# Mutating a minibinder against ribosomal protein L10

The target was the bacterial 50S ribosomal protein L10.

Target sequence: MSNAIDTKKVVVDEITSKFKDSMSTVIVDYRGLSVSEVTELRKQLREAGVEFKVYKNTLTRRAVEQVELTGLNDFLTGPNAIAFSNEDVIAPAKIINEFAKKATKL

Starting binder sequence: GRRPSKRLALIFNSKNDKVDEDVARLARMPEGIEHTIEYKKGPGGRRRVLRLDVRANSKEDMQKVKDKIEDFLERIERRMQQ

Here is the predicted structure of the unmutated complex.
């Protein structure tokens, strides 16, 4: 029977796998975006085949340690989402930055 | 009010060492931009990890940062297209 520790380990393993397998990853601080702005960003990323996932920062930090990206730990504070692309090196960052030019708080 | 700020954390694969020049170009921010940039290559030089933190004096200066990021990404994109 699973318990909370096993569930957290599964999520950490998932994040770790996505970091290892992706062609590109962007960590997005979406603080200050409206619900409609976040919804539109998710749509544009989805249409480009980019995953957009929200994880608890404590779980992401554990995954970052497993893939030796600990330089990102300070970044994993506050509301964050992670955009992963398995196929395109630039699409996550390009879409997010283009969106940020229109939504001045991003 | 608060000064505009922006953080970018980008992890990506590339075998092209000219990316190092693109990062150096990105790091040359306009005057009035406080910034920190960290750039690391993983084992074998394939995985690249870029972290950029900026704080600007105005929304106009922050737009210049977003334009520099756009230029950086366009250069990386061209390097991926043979």
């Amino acid at each position: 029977m699973s318990n909370a520790i096993d569930t957290k380990k599964v999520v950490v393993d998932e994040i770790t796998s996505k970091f290892k397998d992706s062609m590109s990853t962007v960590i997005v601080d979406y603080r200050g975006l409206s619900v409609s702005e976040v919804t539109e960003l998710r749509k544009q990323l989805r249409e480009a085949g980019v995953e957009f996932k929200v994880y608890k920062n404590t779980l992401t930090r554990r995954a970052v340690e497993q893939v030796e990206l600990t330089g990102l730990n300070d970044f994993l504070t506050g509301p964050n989402a992670i955009a992963f692309s398995n196929e395109d090196v630039i699409a996550p960052a390009k879409i997010i930055n283009e969106f940020a030019k229109k939504a001045t708080k991003l | 009010g608060r000064r505009p700020s922006k953080r970018l954390a980008l992890i990506f694969n590339s075998k092209n060492d000219k990316v190092d020049e693109d990062v150096a170009r990105l790091a040359r921010m306009p005057e009035g931009i406080e910034h920190t940039i960290e750039y690391k290559k993983g084992p074998g030089g394939r995985r690249r990890v870029l972290r950029l933190d900026v704080r600007a004096n105005s929304k106009e200066d922050m737009q210049k940062v977003k334009d520099k990021i756009e230029d950086f990404l366009e250069r990386i994109e061209r390097r991926m297209q043979q």

Every structure and every change in binding described here was predicted by computation, and none was measured.

## R7M, I11T and L73I

The first mutant combined R7M, I11T and L73I, and was predicted to bind about as well as the starting design. On the binder's first strand, M7 gave up a salt bridge to target D29 but stayed against target F75. T11 kept its backbone pairing with target T25 and added a hydrogen bond to it, while I73, on the second helix, extended its contacts to target K94 and N97. Gains and losses may have cancelled. The starting design remained the template, the best design so far and the parent of the next mutant.

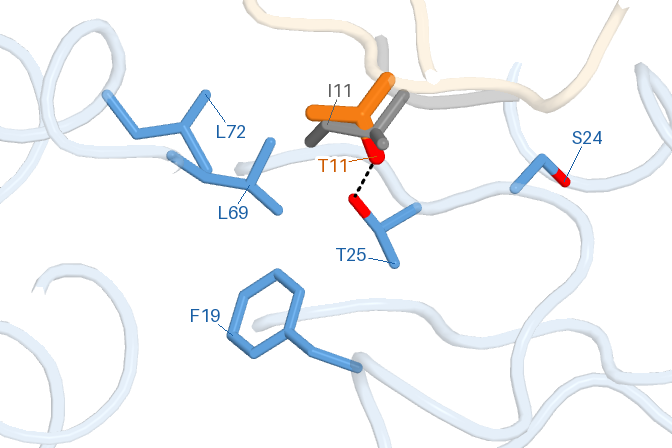
I11T near target T25, L69 and L72, with the old side chain gray, the new one orange and target residues blue. Only one of the repeated predictions is pictured each time, with dashes for its possible hydrogen bonds; the text counts only contacts that most of the models share.

## V49N, Q63M and L73F

Together, V49N, Q63M and L73F were predicted to destabilize the complex severely. N49 all but lost valine's contact with target L69, although M63 settled against target K101 and F73 reached target K94 and N97. The binder's first strand also lost contacts with target D29, A93 and L106. A polar group beside a leucine, or a bulky ring displacing the strand, could have been responsible.

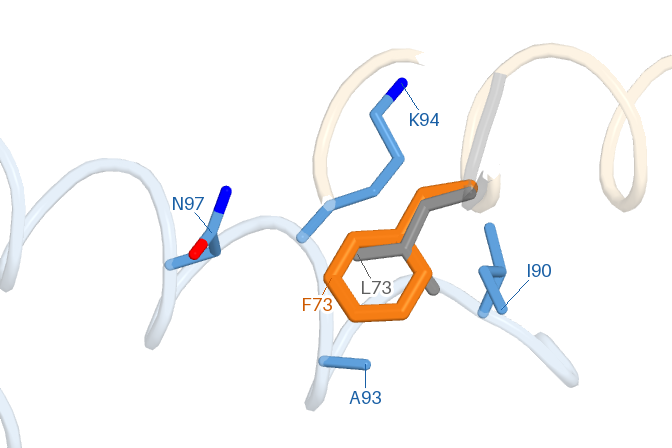
L73F among target I90, A93, K94 and N97.

## R7F and I11E

With R7F and I11E, the predicted effect was strongly negative. F7 kept neither the salt bridge to target D29 nor the contact with target F75. E11 hydrogen-bonded to target T25, as threonine had, but brought a charge against target L69. Shielding a carboxylate from water is costly, so either mutation was a plausible cause.

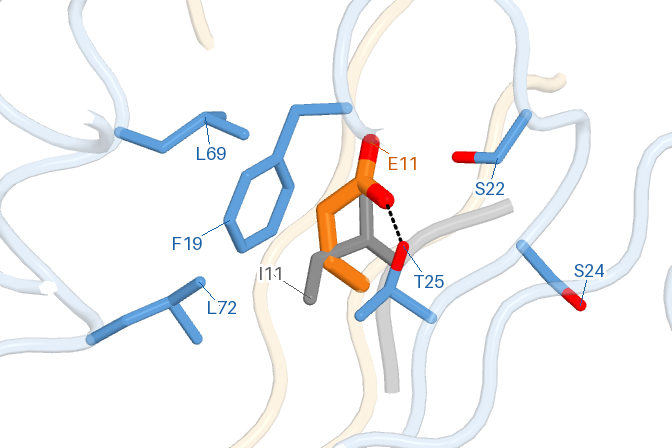
I11E beside target T25, L69 and L72.

## R7Y and E77D

The pair R7Y and E77D was predicted to impair binding greatly. Y7 still leaned on target F75, without the salt bridge to target D29. The shorter acid at binder position 77 lost its salt bridge to target K94 and lay near target D88, apparently trading attraction for repulsion. The template was unchanged.

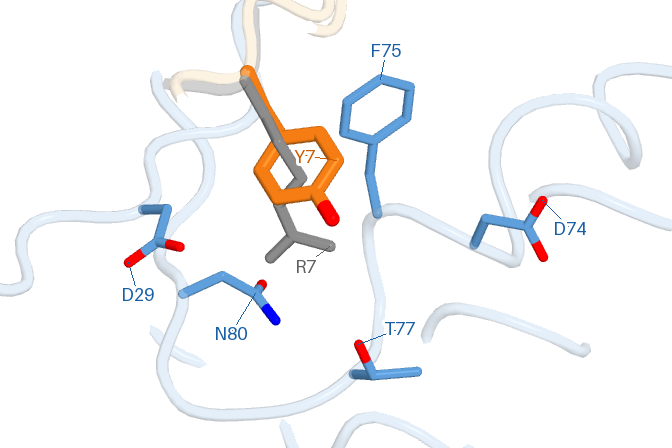
R7Y near target D29, F75 and T77.

## Q63E and D67K

Next came Q63E and D67K, which were predicted to destabilize the complex. Binder D67 had formed a salt bridge with target K101, whereas neither new side chain held a lasting contact. Putting a positive charge where an acid had met a lysine was the likely cost.

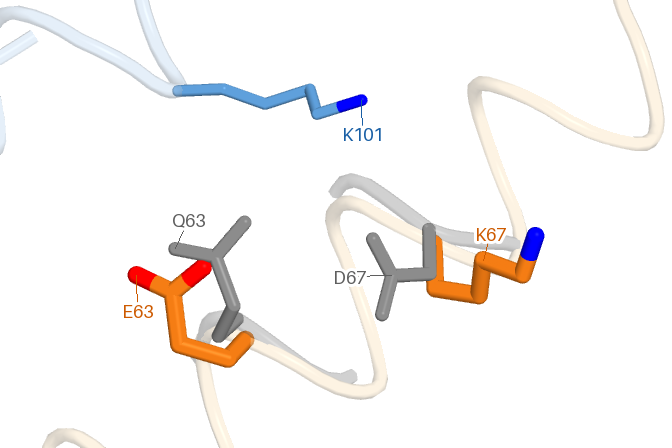
D67K and Q63E with target K101.

## V49L and M80F

V49L and M80F left predicted binding essentially unchanged, and were not kept. On the binder's third strand, L49 met target L72 instead of L69, and binder I11 picked up the vacated contact. F80 rested on target V89, as methionine had. Both sites seemed to tolerate a larger hydrophobic group.

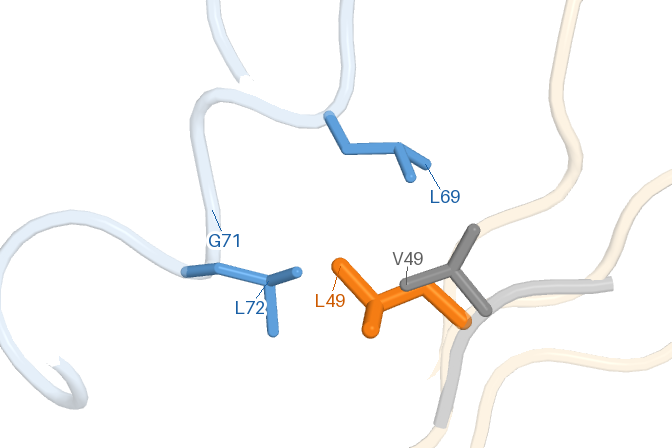
V49L beside target L69, G71 and L72.

## R47N and E70N

The predicted effect of R47N with E70N was negative. N47 touched target L69 but lost arginine's hydrogen bond to the backbone of target F19. N70 only grazed the target, giving up the salt bridge to its K101. Removing an acid from beside target E98 evidently did not compensate.

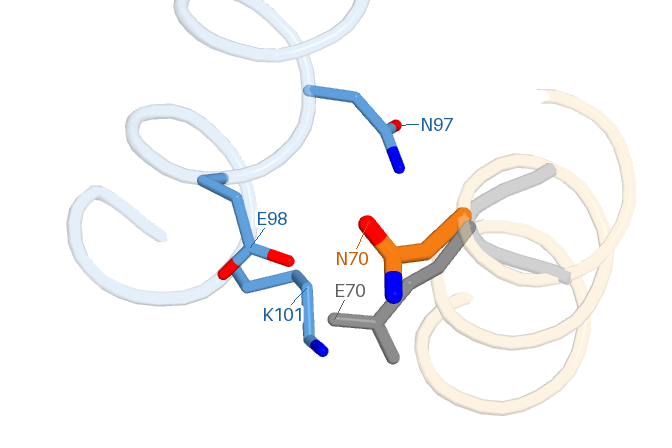
E70N facing target N97, E98 and K101.

## A9E and E70D

A mutant carrying A9E and E70D was predicted to destabilize the complex markedly. Both residues kept their partners, so their contacts alone did not explain this. However, E9 placed a charge against target I27 and F75, a hydrophobic spot that alanine probably suited better. Elsewhere, binder V49 came away from target L69.

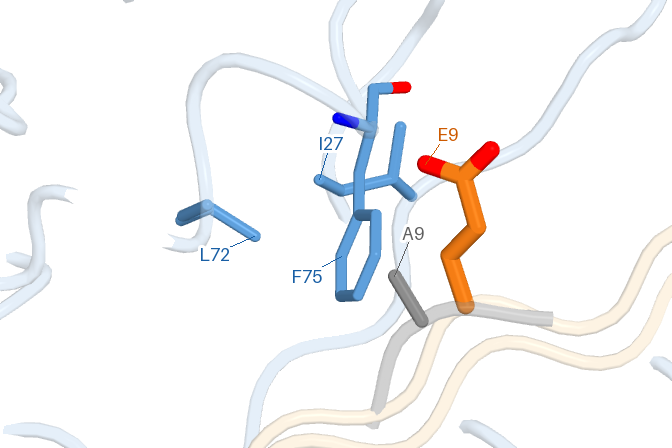
A9E beside target I27, L72 and F75.

## L10T and I11Q

For L10T and I11Q, the predicted effect was neutral, and the template stayed. T10 exchanged a hydrophobic contact with target A93 for a hydrogen bond to the backbone of target T25. Q11 preserved the strand pairing and hydrogen-bonded to target S22 and T25. Glutamine resembles glutamate without the charge, which hinted that any trouble with I11E came from charge rather than size.

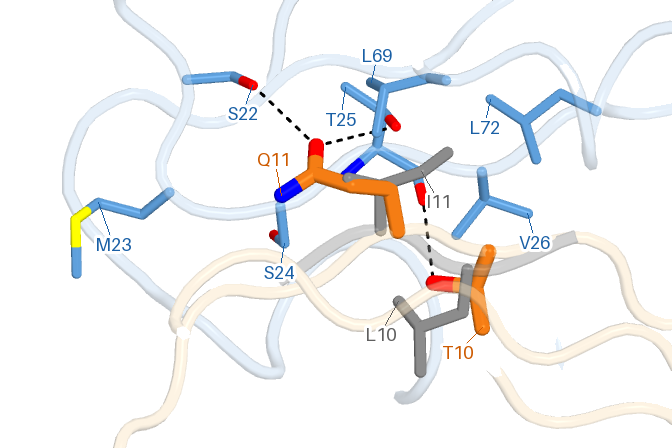
I11Q and L10T near target S22, T25, V26 and L69.

## T36S and Q63E

T36S and Q63E were predicted to improve binding, and this mutant became the template. The mutated residues offered little explanation: S36 made no lasting target contact, and E63 only brushed target K101. Elsewhere, binder R51 and D53 closed onto target F75. Since Q63E had also accompanied D67K, that earlier setback now pointed more toward the charge reversal.

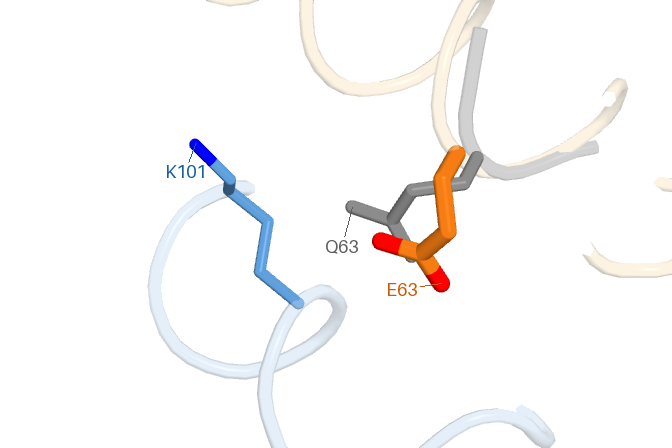
Q63E near target K101.

## D53Q and E77A

On the new template, D53Q and E77A were predicted to impair binding. Q53 stayed against target F75, and A77 against target I90, but alanine could not form the salt bridge to target K94. That loss may have mattered, as may the lost hydrogen bonds to the backbone of target F19 and S22.

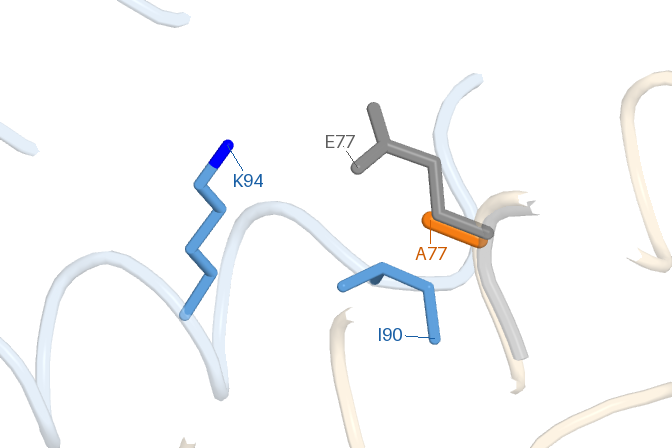
E77A with target I90 and K94.

## P4I and L10Y

Introducing P4I and L10Y was predicted to stabilize the complex, and both were carried forward. Binder position 4 had no persistent target contact before or after. Y10 retained leucine's contact with target A93, reached target V26 and hydrogen-bonded to the backbone of target V89. A ring that fills hydrophobic space and ends in a hydroxyl made tyrosine the likelier contributor, though it was not tested alone.

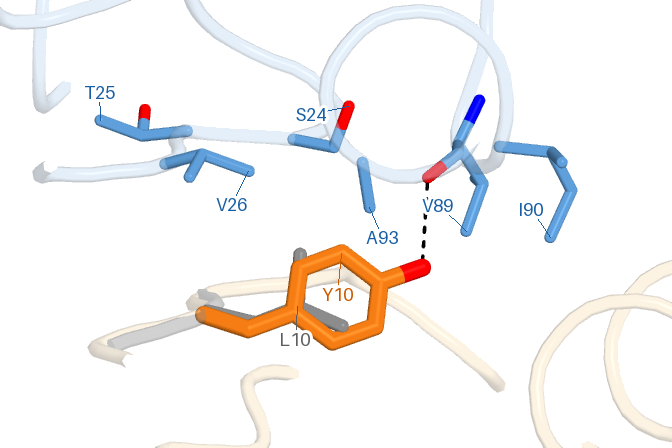
L10Y among target V26, V89 and A93.

## N13D and L73I

N13D with L73I made no appreciable difference to predicted binding, and neither was adopted. D13 kept the backbone pairing with target M23, an interaction that needs no particular side chain. I73 stayed on target A93 and K94 and added target N97, so isoleucine again looked like an acceptable substitute.

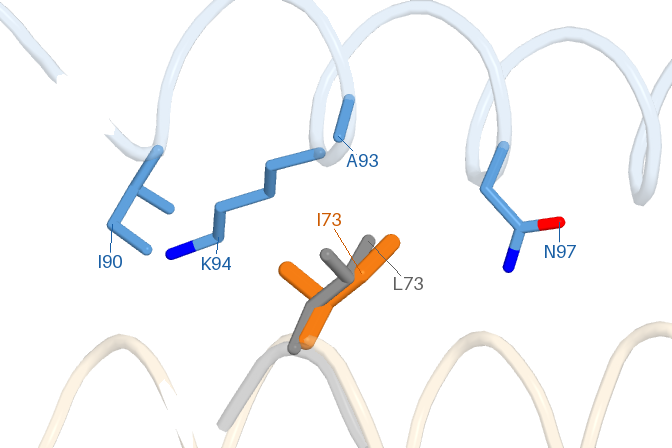
L73I facing target A93, K94 and N97.

## S5R, N16D and D20K

The predicted effect of S5R, N16D and D20K was positive, and all three entered the template. None held a steady contact with the target, so direct interactions did not explain the gain. Elsewhere, binder F12 met target S24 and binder P43 met target E68, while binder R47 switched its hydrogen bond from the backbone of target V67 to that of F19. The mutations may have acted through the binder's shape or charge distribution.

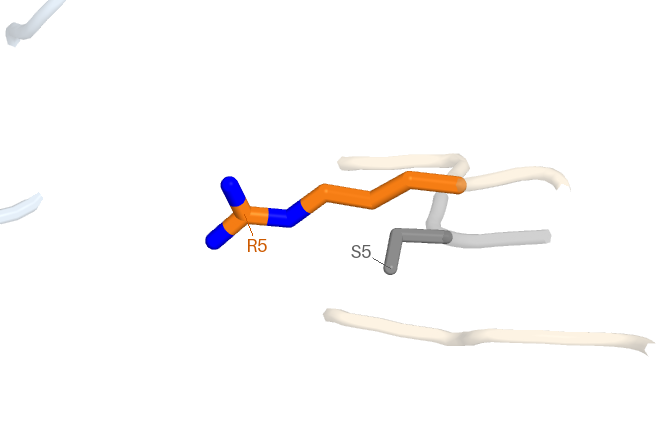
S5R, with no target residue close enough to be drawn.

## N13H and K66R

Predicted binding held about level with N13H and K66R, so the template was retained. H13 added a hydrogen bond to the backbone of target S22. R66 lay along target N97, A100 and K101 but lost lysine's hydrogen bond to the A100 backbone, and binder D67 lost its salt bridge to target K101. These changes may have offset one another.

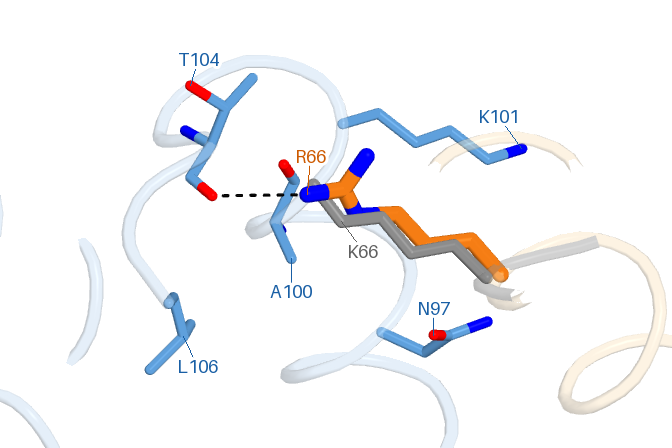
K66R beside target N97, A100 and K101.

## Y10L and I11V

Combining Y10L with I11V was predicted to impair binding. Restoring leucine removed the contact with target V26 and the hydrogen bond to target V89. V11 kept its backbone pairing with target T25, but its side chain no longer rested there. The result supported a role for tyrosine, although valine may have shared the cost.

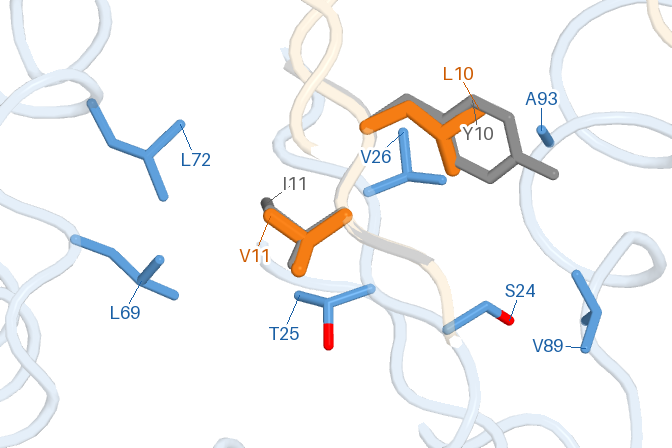
I11V and Y10L near target T25, V26, V89 and A93.

## A9P, K66F and I69M

A9P, K66F and I69M had a negative predicted effect. P9 still paired with target I27, and M69 still touched target N97, but F66 could not hydrogen-bond to the backbone of target A100. Binder K6 and R7 also lost their hydrogen bonds to target L106, F75 and T77, with R7 turning to target D74. Proline's constrained backbone may have distorted their strand.

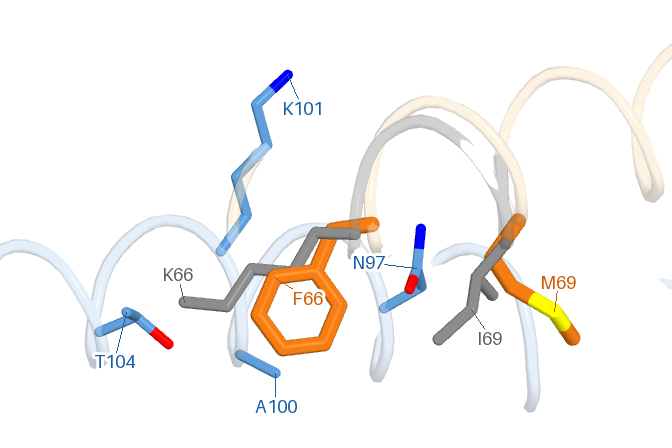
K66F and I69M near target N97, A100 and K101.

## K6I, R7L and E77V

The mutations K6I, R7L and E77V were predicted to destabilize the complex severely. I6 lost the hydrogen bond to the backbone of target L106. L7 still touched target F75 but no longer bonded to the target backbone at F75 and T77. V77 kept the contact with target I90, and this template already lacked the salt bridge to target K94, so the strand mutations seemed the likelier cause.

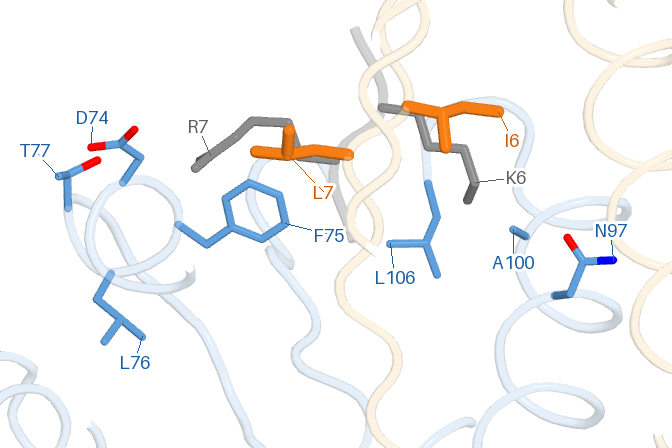
R7L and K6I near target F75, T77 and L106.

## What this target wanted from a binder

The best design carried P4I, S5R, L10Y, N16D, D20K, T36S and Q63E. It was predicted to bind far better than the starting design, and its interface was modelled with confidence.

Final binder sequence: GRRIRKRLAYIFNSKDDKVKEDVARLARMPEGIEHSIEYKKGPGGRRRVLRLDVRANSKEDMEKVKDKIEDFLERIERRMQQ

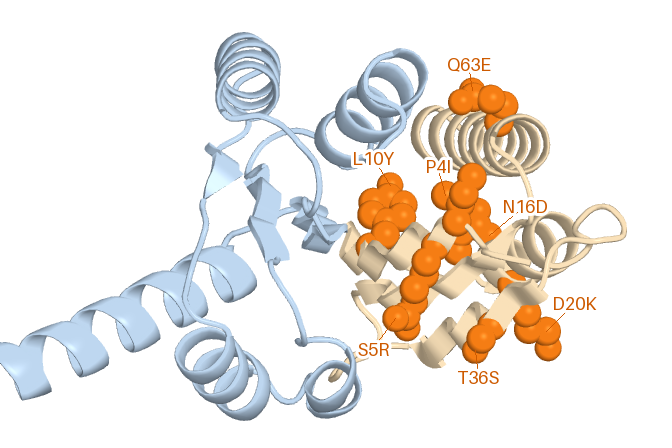
The final complex, with the target pale blue, the binder pale orange and side chains that differ from the start as orange spheres.

The predictions favored a binder strand whose positions 9, 11 and 13 paired with the backbone of target I27, T25 and M23. Along it, they favored a small alanine at 9, tyrosine at 10 and an uncharged residue at 11, where threonine and glutamine appeared tolerable in place of isoleucine. Position 13 accepted several polar side chains.

Around that strand, the favored design used long, basic side chains at binder positions 6, 7, 47, 51 and 66 to reach the target backbone, and acids at 67 and 70 to meet target K101. Leucine or isoleucine suited binder position 73, and hydrophobic residues at 76 and 80 covered target I90 and V89.

The predictions argued against acids at binder positions 9 and 11, proline at 9, lysine at 67, asparagine at 47 or 49, phenylalanine at 66 or 73, and shortening the glutamates at 70 and 77. At position 7, methionine appeared tolerable, whereas aromatic residues and leucine occurred only in mutants with much poorer predicted binding. Because every mutant combined mutations, each of these preferences remained an inference.